Changes to an antibody Fv against a bacterial carrier domain

The target is a bacterial carrier domain-containing protein, possibly a single domain of it. Its site is mostly helical, with hydrophobic side chains among many acidic ones.

Target: MDLEKKMELLSELLELEISDFSPETNLDDLEEWDSLAAISYVVMMDEEFGIVANPDDIKKFKTIQDILDTMN

Starting Fv: VH: EVQLVESGGGLVQPGGSLRLSCAASGFTFAIRNMNWVRQAPGKGLEWVGQIRAKIFGGTTHYAESVKGRFTISRDDSKNSLYLQMNSLKTEDTAVYYCARDMQRHGNSIDYWGQGTTVTVSS VL: DIVMTQTPLSLSVTPGQPASISCKSSQSLLNSKGKNLLNWVLQKPGQSPQRLIYEASKRASGVPDRFSGSGSGTDFTLKISRVEAEDVGVYYCMQSLSYPTFGQGTKLEIK

A model of the two together, with the target as the first chain:
């Protein structure tokens, strides 16, 4: 899956316009990245990638790029 | 591309039942709250009800005008939203839209289907 | 329920001229985060509704910048700076602070 598609999935998850964030965006600066977003991420990873996301890895995410790196 | 496609509309007598479906694609359906909105002929828009994603509690909510008669359900494995309509009245005649919630921005609606027509007439 | 009242209910505009639609709510639409949960929706002739504005002033993707929303609390305005033929249709305001309720609609026509 290319970067454009991954960013679309994240914009849908966060309910943000593509222009409102980037791979370099710090999650601490993104109020939309909350506990509900993390739970939604787990569901998205299962539905779109067939991956059971590891909760310990989610705690380590610092940027949007960290999330993108898991979407394989 | 986000798509919402309604089906199951038709002609039904008062007191009858009808089930509407909405097939969703182009997004992760399982994480989105979903709405039904209707529009009577020549009239404005009226919210019918909402079903929340399971991660948000999975609860259903209805406009007073349909409470007790309509039931919203979803099947996340089929990316499908349903509206079961019982005890139909002539005032339920409308185009019914499937609508995706922007649940992180209140109960805003960001995408609408094409609609399916329900006619309740003797 | 939150009652939404639109004025005018019908508007006829010469192409290239501005248009303005008012929407009033029976209670404040300001949430605890300071956001005004008011939306504008357009239904073009023969089409399903489409989102124009959310959070009172934010344009949805693909909406031309001649559309602007403003207002706070209970009083909101949609403005079209230069009306074009493609802008014809019915405009609804919709509150999203609770389960949605809609204004009566404003029909925009070209004269």
């Amino acid at each position: 899956m290319d970067l454009e598609k991954k960013m679309e999935l994240l914009s849908e998850l966060l309910e943000l316009e593509i222009s409102d964030f980037s791979p370099e965006t710090n999650l601490d600066d993104l109020e939309e990245w909350d506990s509900l977003a993390a739970i939604s991420y787990v569901v998205m990873m299962d539905e779109e990638f067939g991956i059971v996301a590891n909760p310990d890895d989610i705690k380590k995410f610092k940027t949007i790029q960290d999330i993108l790196d898991t979407m394989n | 591309e986000v798509q919402l496609v309604e089906s199951g509309g038709g002609l039904v007598q008062p007191g009858g039942s009808l089930r509407l479906s909405c097939a969703a694609s182009g997004f992760t359906f399982a994480i989105r709250n979903m709405n039904w909105v209707r529009q009577a002929p020549g009239k404005g828009l009226e919210w019918v009800g909402q079903i929340r994603a399971k991660i948000f509690g999975g609860t259903t909510h209805y406009a007073e005008s349909v409470k007790g008669r309509f039931t919203i359900s979803r099947d996340d494995s089929k990316n499908s939203l349903y509206l079961q309509m019982n005890s139909l009245k002539t005032e339920d005649t409308a185009v019914y839209y499937c609508a995706r919630d922007m649940q992180r921005h209140g109960n805003s609606i960001d995408y609408w289907g094409q609609g399916t027509t329900v006619t309740v007439s003797s | 329920d939150i009652v939404m009242t639109q004025t005018p209910l019908s508007l006829s505009v010469t192409p290239g001229q501005p248009a303005s639609i008012s929407c009033k709510s029976s209670q404040s639409l300001l949430n605890s985060k300071g956001k005004n949960l008011l939306n504008w929706v357009l239904q073009k002739p023969g089409q399903s509704p489409q989102r124009l504005i959310y959070e009172a002033s934010k344009r949805a993707s693909g909406v031309p910048d001649r559309f602007s929303g403003s207002g706070s609390g209970t009083d909101f305005t949609l403005k079209i700076s230069r009306v074009e033929a493609e802008d014809v249709g019915v405009y609804y305001c919709m509150q999203s602070l609770s389960y949605p309720t809609f204004g009566q609609g404003t029909k925009l026509e070209i004269k």

Nothing here is measured: a model predicts each structure, and its interface score decides each outcome. Numbering is sequential along each chain.

At the start, VH I31, I55 and F56 cover a hydrophobic patch formed by target L13, L36, I39 and V43. VH R32 and R100 form salt bridges with target E12, and VH R104 with target D34. Each round alters the incumbent, the best design so far.

Round 1 changes I to L at VH position 55, in CDR-H2, where isoleucine rests against target I39. The variant is about level by the score and is not kept. Leucine meets target V43 instead, apparently trading one hydrophobic contact for another.

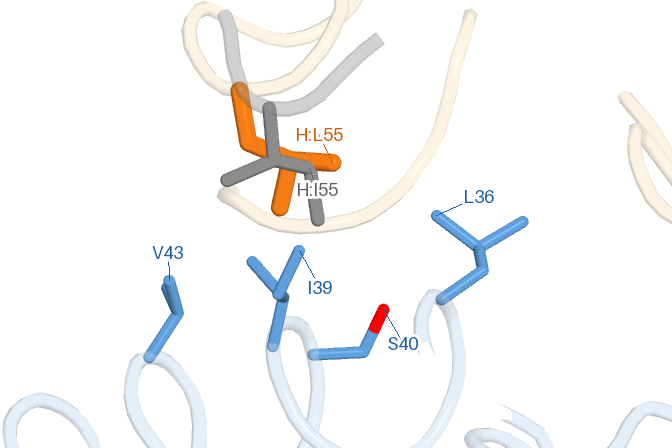
I to L at VH 55 near target I39 and V43, with the old side chain gray, the new one orange and target residues blue. Each close-up shows one of several predicted models, with close polar atoms joined by dashes; the discussion ignores those that don't recur across predictions.

Round 2 changes Y to R at VL position 54, a framework tyrosine that grazes target E17. Predicted binding is essentially unchanged, and the incumbent stays. Arginine finds no lasting contact, so its charge seems to go unused.

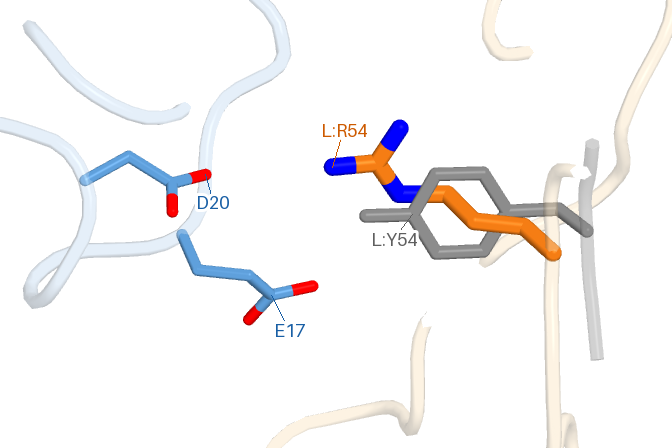
Y to R at VL 54, with target E17 and D20.

Round 3 changes T to Y at VH position 28, in CDR-H1. Threonine lies against target M44 and E47 and hydrogen-bonds to E48. The variant is expected to be a much weaker binder. The model cannot place it reliably, perhaps because the ring is too bulky here.

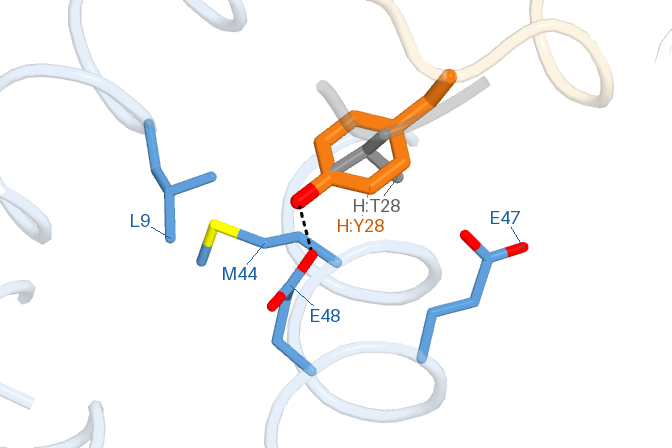
T to Y at VH 28, with target M44, E47 and E48.

Round 4 changes G to Q at VH position 106, a CDR-H3 glycine with no stable target contact. The result is superior by the score and becomes the incumbent. Glutamine makes no stable contact either, but VH V2 now meets target E12, VH R32 forms a salt bridge with target E15, and VH Q103 hydrogen-bonds to target S40. VH R104 and H105 give up some contact with E15. Replacing a flexible glycine may act indirectly, by reshaping the loop.

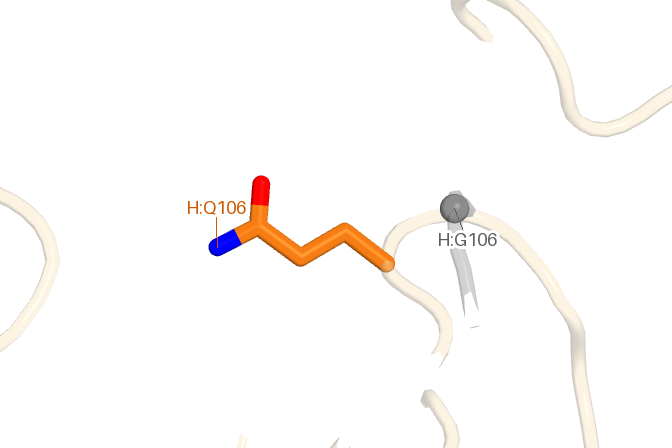
G to Q at VH 106, with the old binder overlaid on the new pose and no target residue near enough to draw.

Round 5 changes M to Y at VH position 102 and R to Y at VH position 104. Methionine touches target E15, while arginine pairs with target D34 and contacts E15, E32 and L36. The variant is far inferior by the score and has no dependable pose. Losing the salt bridge or crowding CDR-H3 with rings could be responsible, but the changes cannot be separated.

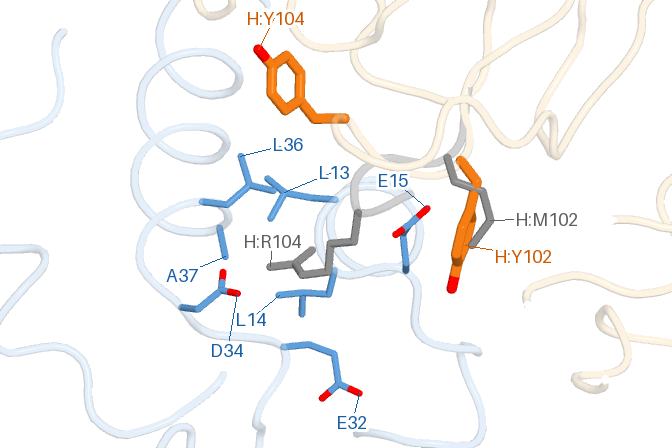
M to Y at VH 102 and R to Y at VH 104, overlaid on the earlier pose, with target E15, E32, D34 and L36.

Round 6 changes G to Y at VH position 26 and I to E at VH position 55. Glycine brushes target E12, and isoleucine touches target I39. A much weaker binder is expected. The Fv docks differently, with the glutamate against target P55 and the tyrosine making no lasting contact. A carboxylate plausibly suits neither the hydrophobic patch nor its acidic surroundings, though the tyrosine may share the blame.

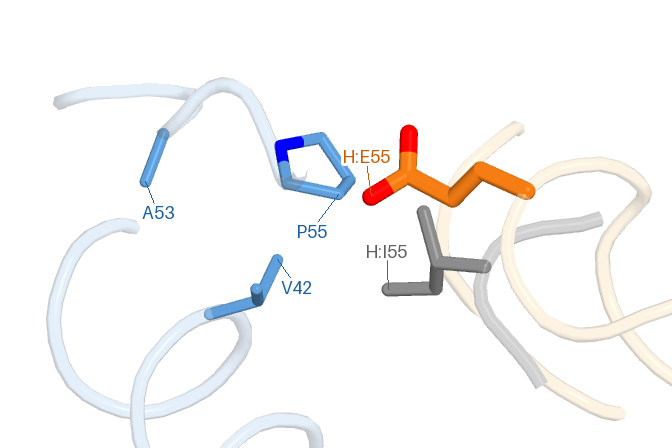
I to E at VH 55, with the old binder overlaid on the new pose, beside target V42, A53 and P55.

Round 7 changes F to I at VH position 27, whose ring lies against target E12. This is far inferior by the score. Isoleucine only skims target E12 and E48, and VH V2 loses E12, suggesting that the ring also supports neighboring packing.

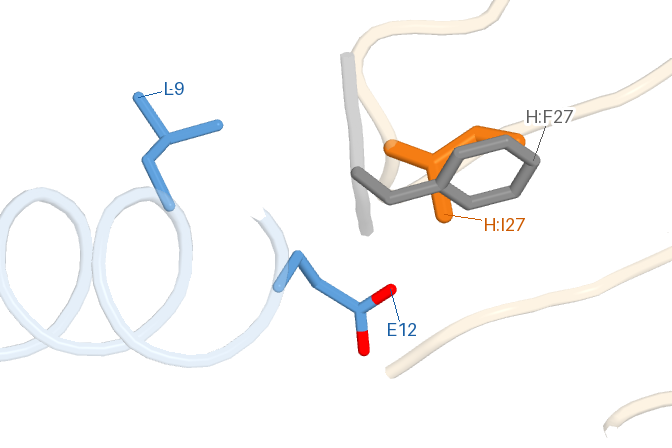
F to I at VH 27, with target L9 and E12.

Round 8 changes R to F at VH position 32, in CDR-H1. Arginine forms salt bridges with target E12 and E15 and hydrogen-bonds to the E12 backbone. The variant is expected to bind much more weakly. No reliable pose emerges, probably because phenylalanine offers these acids neither charge nor hydrogen bonds.

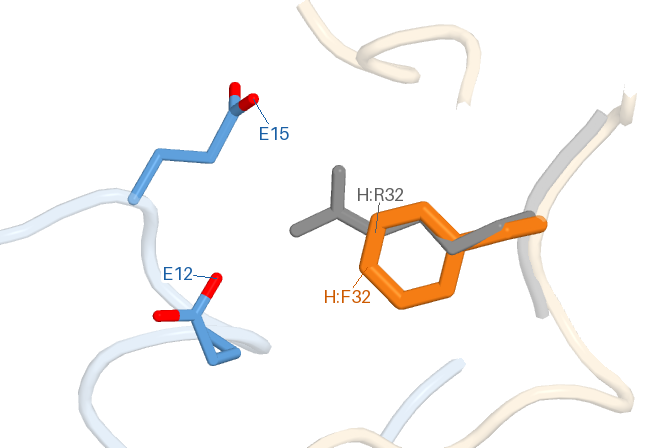
R to F at VH 32, overlaid on the earlier pose, with target E12 and E15.

Round 9 changes Q to L at VH position 103, in CDR-H3. Glutamine touches target E15 and L36 and hydrogen-bonds to S40. The variant is expected to be a stronger binder and is carried forward. Leucine keeps both contacts and a backbone hydrogen bond to E15, drops the S40 bond and reaches target L13, while VH R104 loses its packing against target E32. A nonpolar side chain likely fits better among the target's leucines.

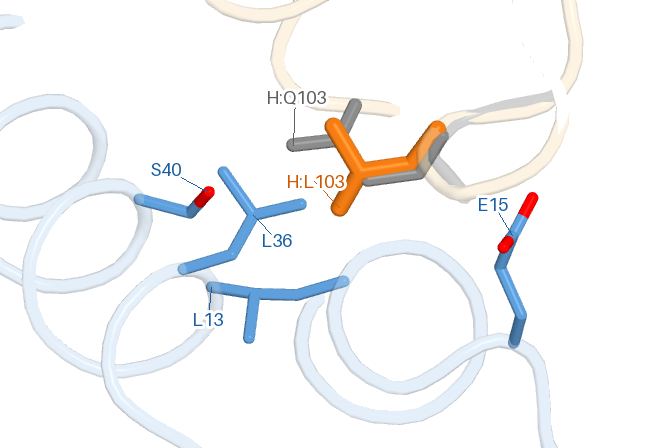
Q to L at VH 103, with target L13, E15, L36 and S40.

Round 10 changes S to D at VL position 61, a CDR-L2 serine hydrogen-bonded to target E17. The result is inferior by the score. Aspartate sits against E17, and their repulsion probably outweighs a new hydrogen bond from VH R104 to the backbone of target L14.

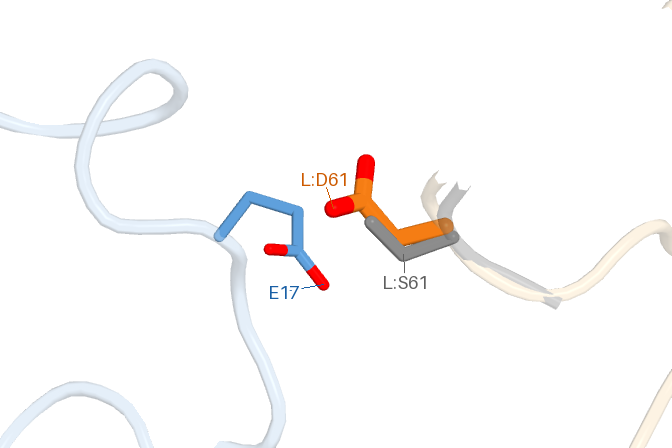
S to D at VL 61, with target E17.

Round 11 changes T to H at VH position 28, where the incumbent's threonine touches target M44. The variant is far inferior by the score. Histidine hydrogen-bonds to target E12 and E48 and meets M44 and E47, but VH V2 and F27 lose E12, and VH A30 loses E47. The larger residue seems to gain contacts at its neighbors' expense.

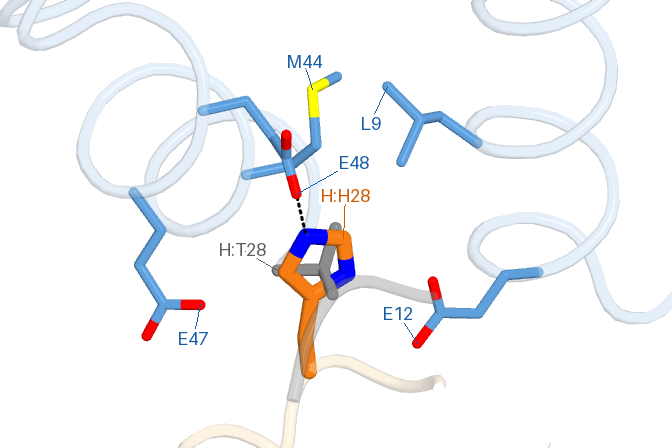
T to H at VH 28, with target E12, M44, E47 and E48.

Round 12 changes F to V at VH position 27, which still rests on target E12. A weaker binder is expected. Like isoleucine, valine just grazes target E12 and E48, and VH V2 again loses E12. Smaller branched side chains appear unable to stand in for the ring.

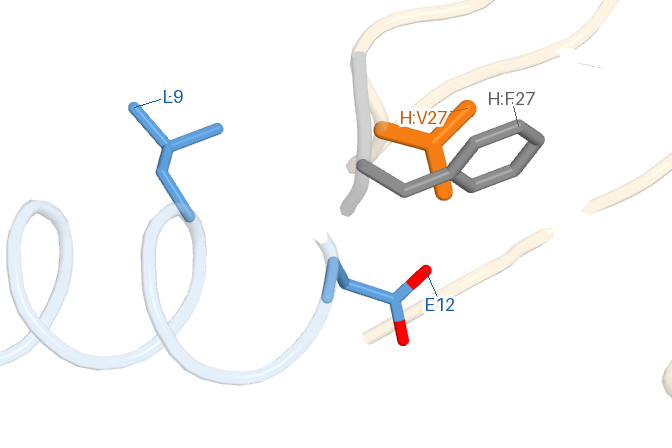
F to V at VH 27, with target L9 and E12.

Round 13 changes R to P at VH position 32, the partner of target E12 and E15. This is far inferior by the score. Proline holds no target contact, VH F56 leaves target L36, and VH L103 loses target L13 and its backbone bond to E15, although VH R104 gains some packing. As with phenylalanine, the missing charge is a likely cause, and proline may also distort the loop.

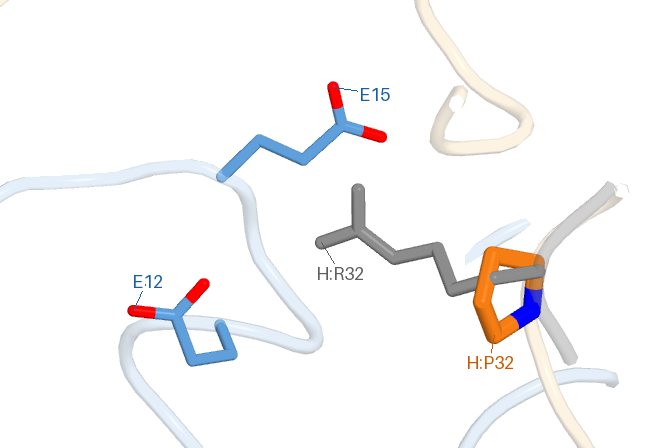
R to P at VH 32, with target E12 and E15.

Round 14 changes I to M at VH position 55 and K to N at VL position 33. Isoleucine touches target I39, while the CDR-L1 lysine has no stable contact. The pair is superior by the score, and both changes enter the incumbent. Methionine still meets I39 and asparagine stays unengaged, so the contacts neither explain the gain nor assign it to either change.

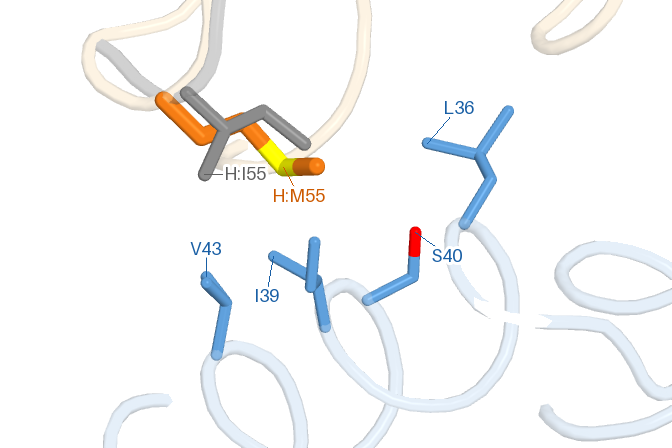
I to M at VH 55, with target L36, I39 and V43.

Round 15 changes A to W at VH position 30, a CDR-H1 alanine against target E47. The variant is expected to be a much weaker binder. Its placement is uncertain, and tryptophan probably overfills a space suited to a methyl group.

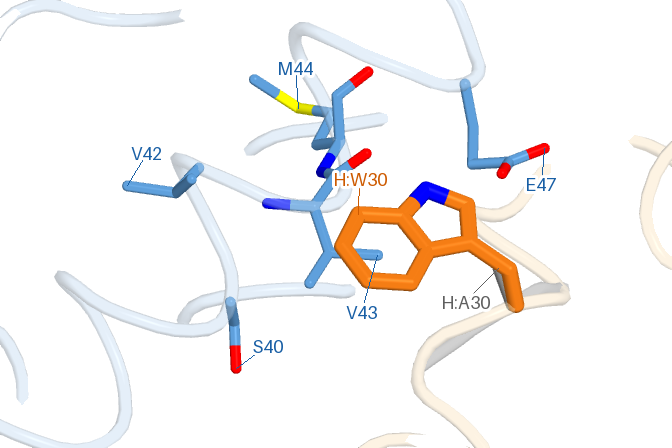
A to W at VH 30, overlaid on the earlier pose, with target V43, M44 and E47.

Round 16 changes T to S at VH position 28, where threonine now touches target M44 and hydrogen-bonds to E48. The result is far inferior by the score. Serine loses both, making only a backbone hydrogen bond to target E12, and VL S61 stops packing against target E17. Threonine's methyl may supply packing and orient its hydroxyl, in a space that seems to disfavor rings.

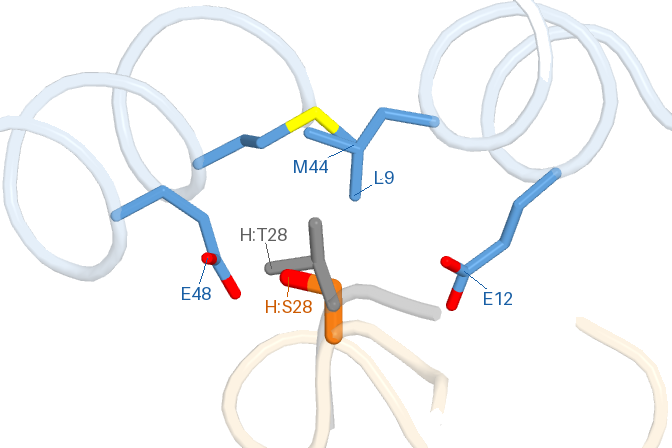
T to S at VH 28, with target E12, M44 and E48.

The best design is the incumbent from round 14, carrying VH M55, L103 and Q106 and VL N33. It is far superior to the start by the score, and its interface is predicted with confidence.

Final Fv: VH: EVQLVESGGGLVQPGGSLRLSCAASGFTFAIRNMNWVRQAPGKGLEWVGQIRAKMFGGTTHYAESVKGRFTISRDDSKNSLYLQMNSLKTEDTAVYYCARDMLRHQNSIDYWGQGTTVTVSS VL: DIVMTQTPLSLSVTPGQPASISCKSSQSLLNSNGKNLLNWVLQKPGQSPQRLIYEASKRASGVPDRFSGSGSGTDFTLKISRVEAEDVGVYYCMQSLSYPTFGQGTKLEIK

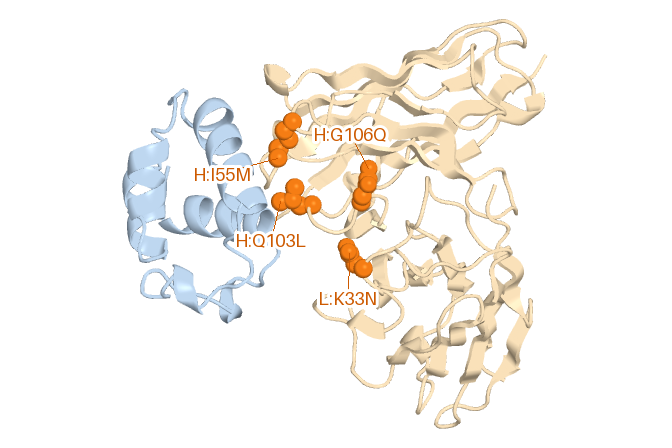
The final complex, with the target pale blue, the binder pale orange and side chains that differ from the start as orange spheres.

The predictions favor a binder that meets this target's acids with arginine and its hydrophobic patch with nonpolar side chains, mostly from VH. The clearest case for charge is VH R32, pairing with target E12 and E15. VH R100 and R104 also form salt bridges, though neither is tested alone. Over target L36 and I39, the preference is for leucine at VH 103 and a nonpolar residue such as methionine at VH 55, beside VH F56. Glutamine is favored over glycine at VH 106, apparently for loop shape.

In CDR-H1 the predictions favor a close fit, with phenylalanine at VH 27, threonine at VH 28 and a small residue at VH 30. They argue against rings at VH 28 or 30, smaller side chains at VH 27 or 28, removing the charge at VH 32, and replacing VL S61 with an acid beside target E17.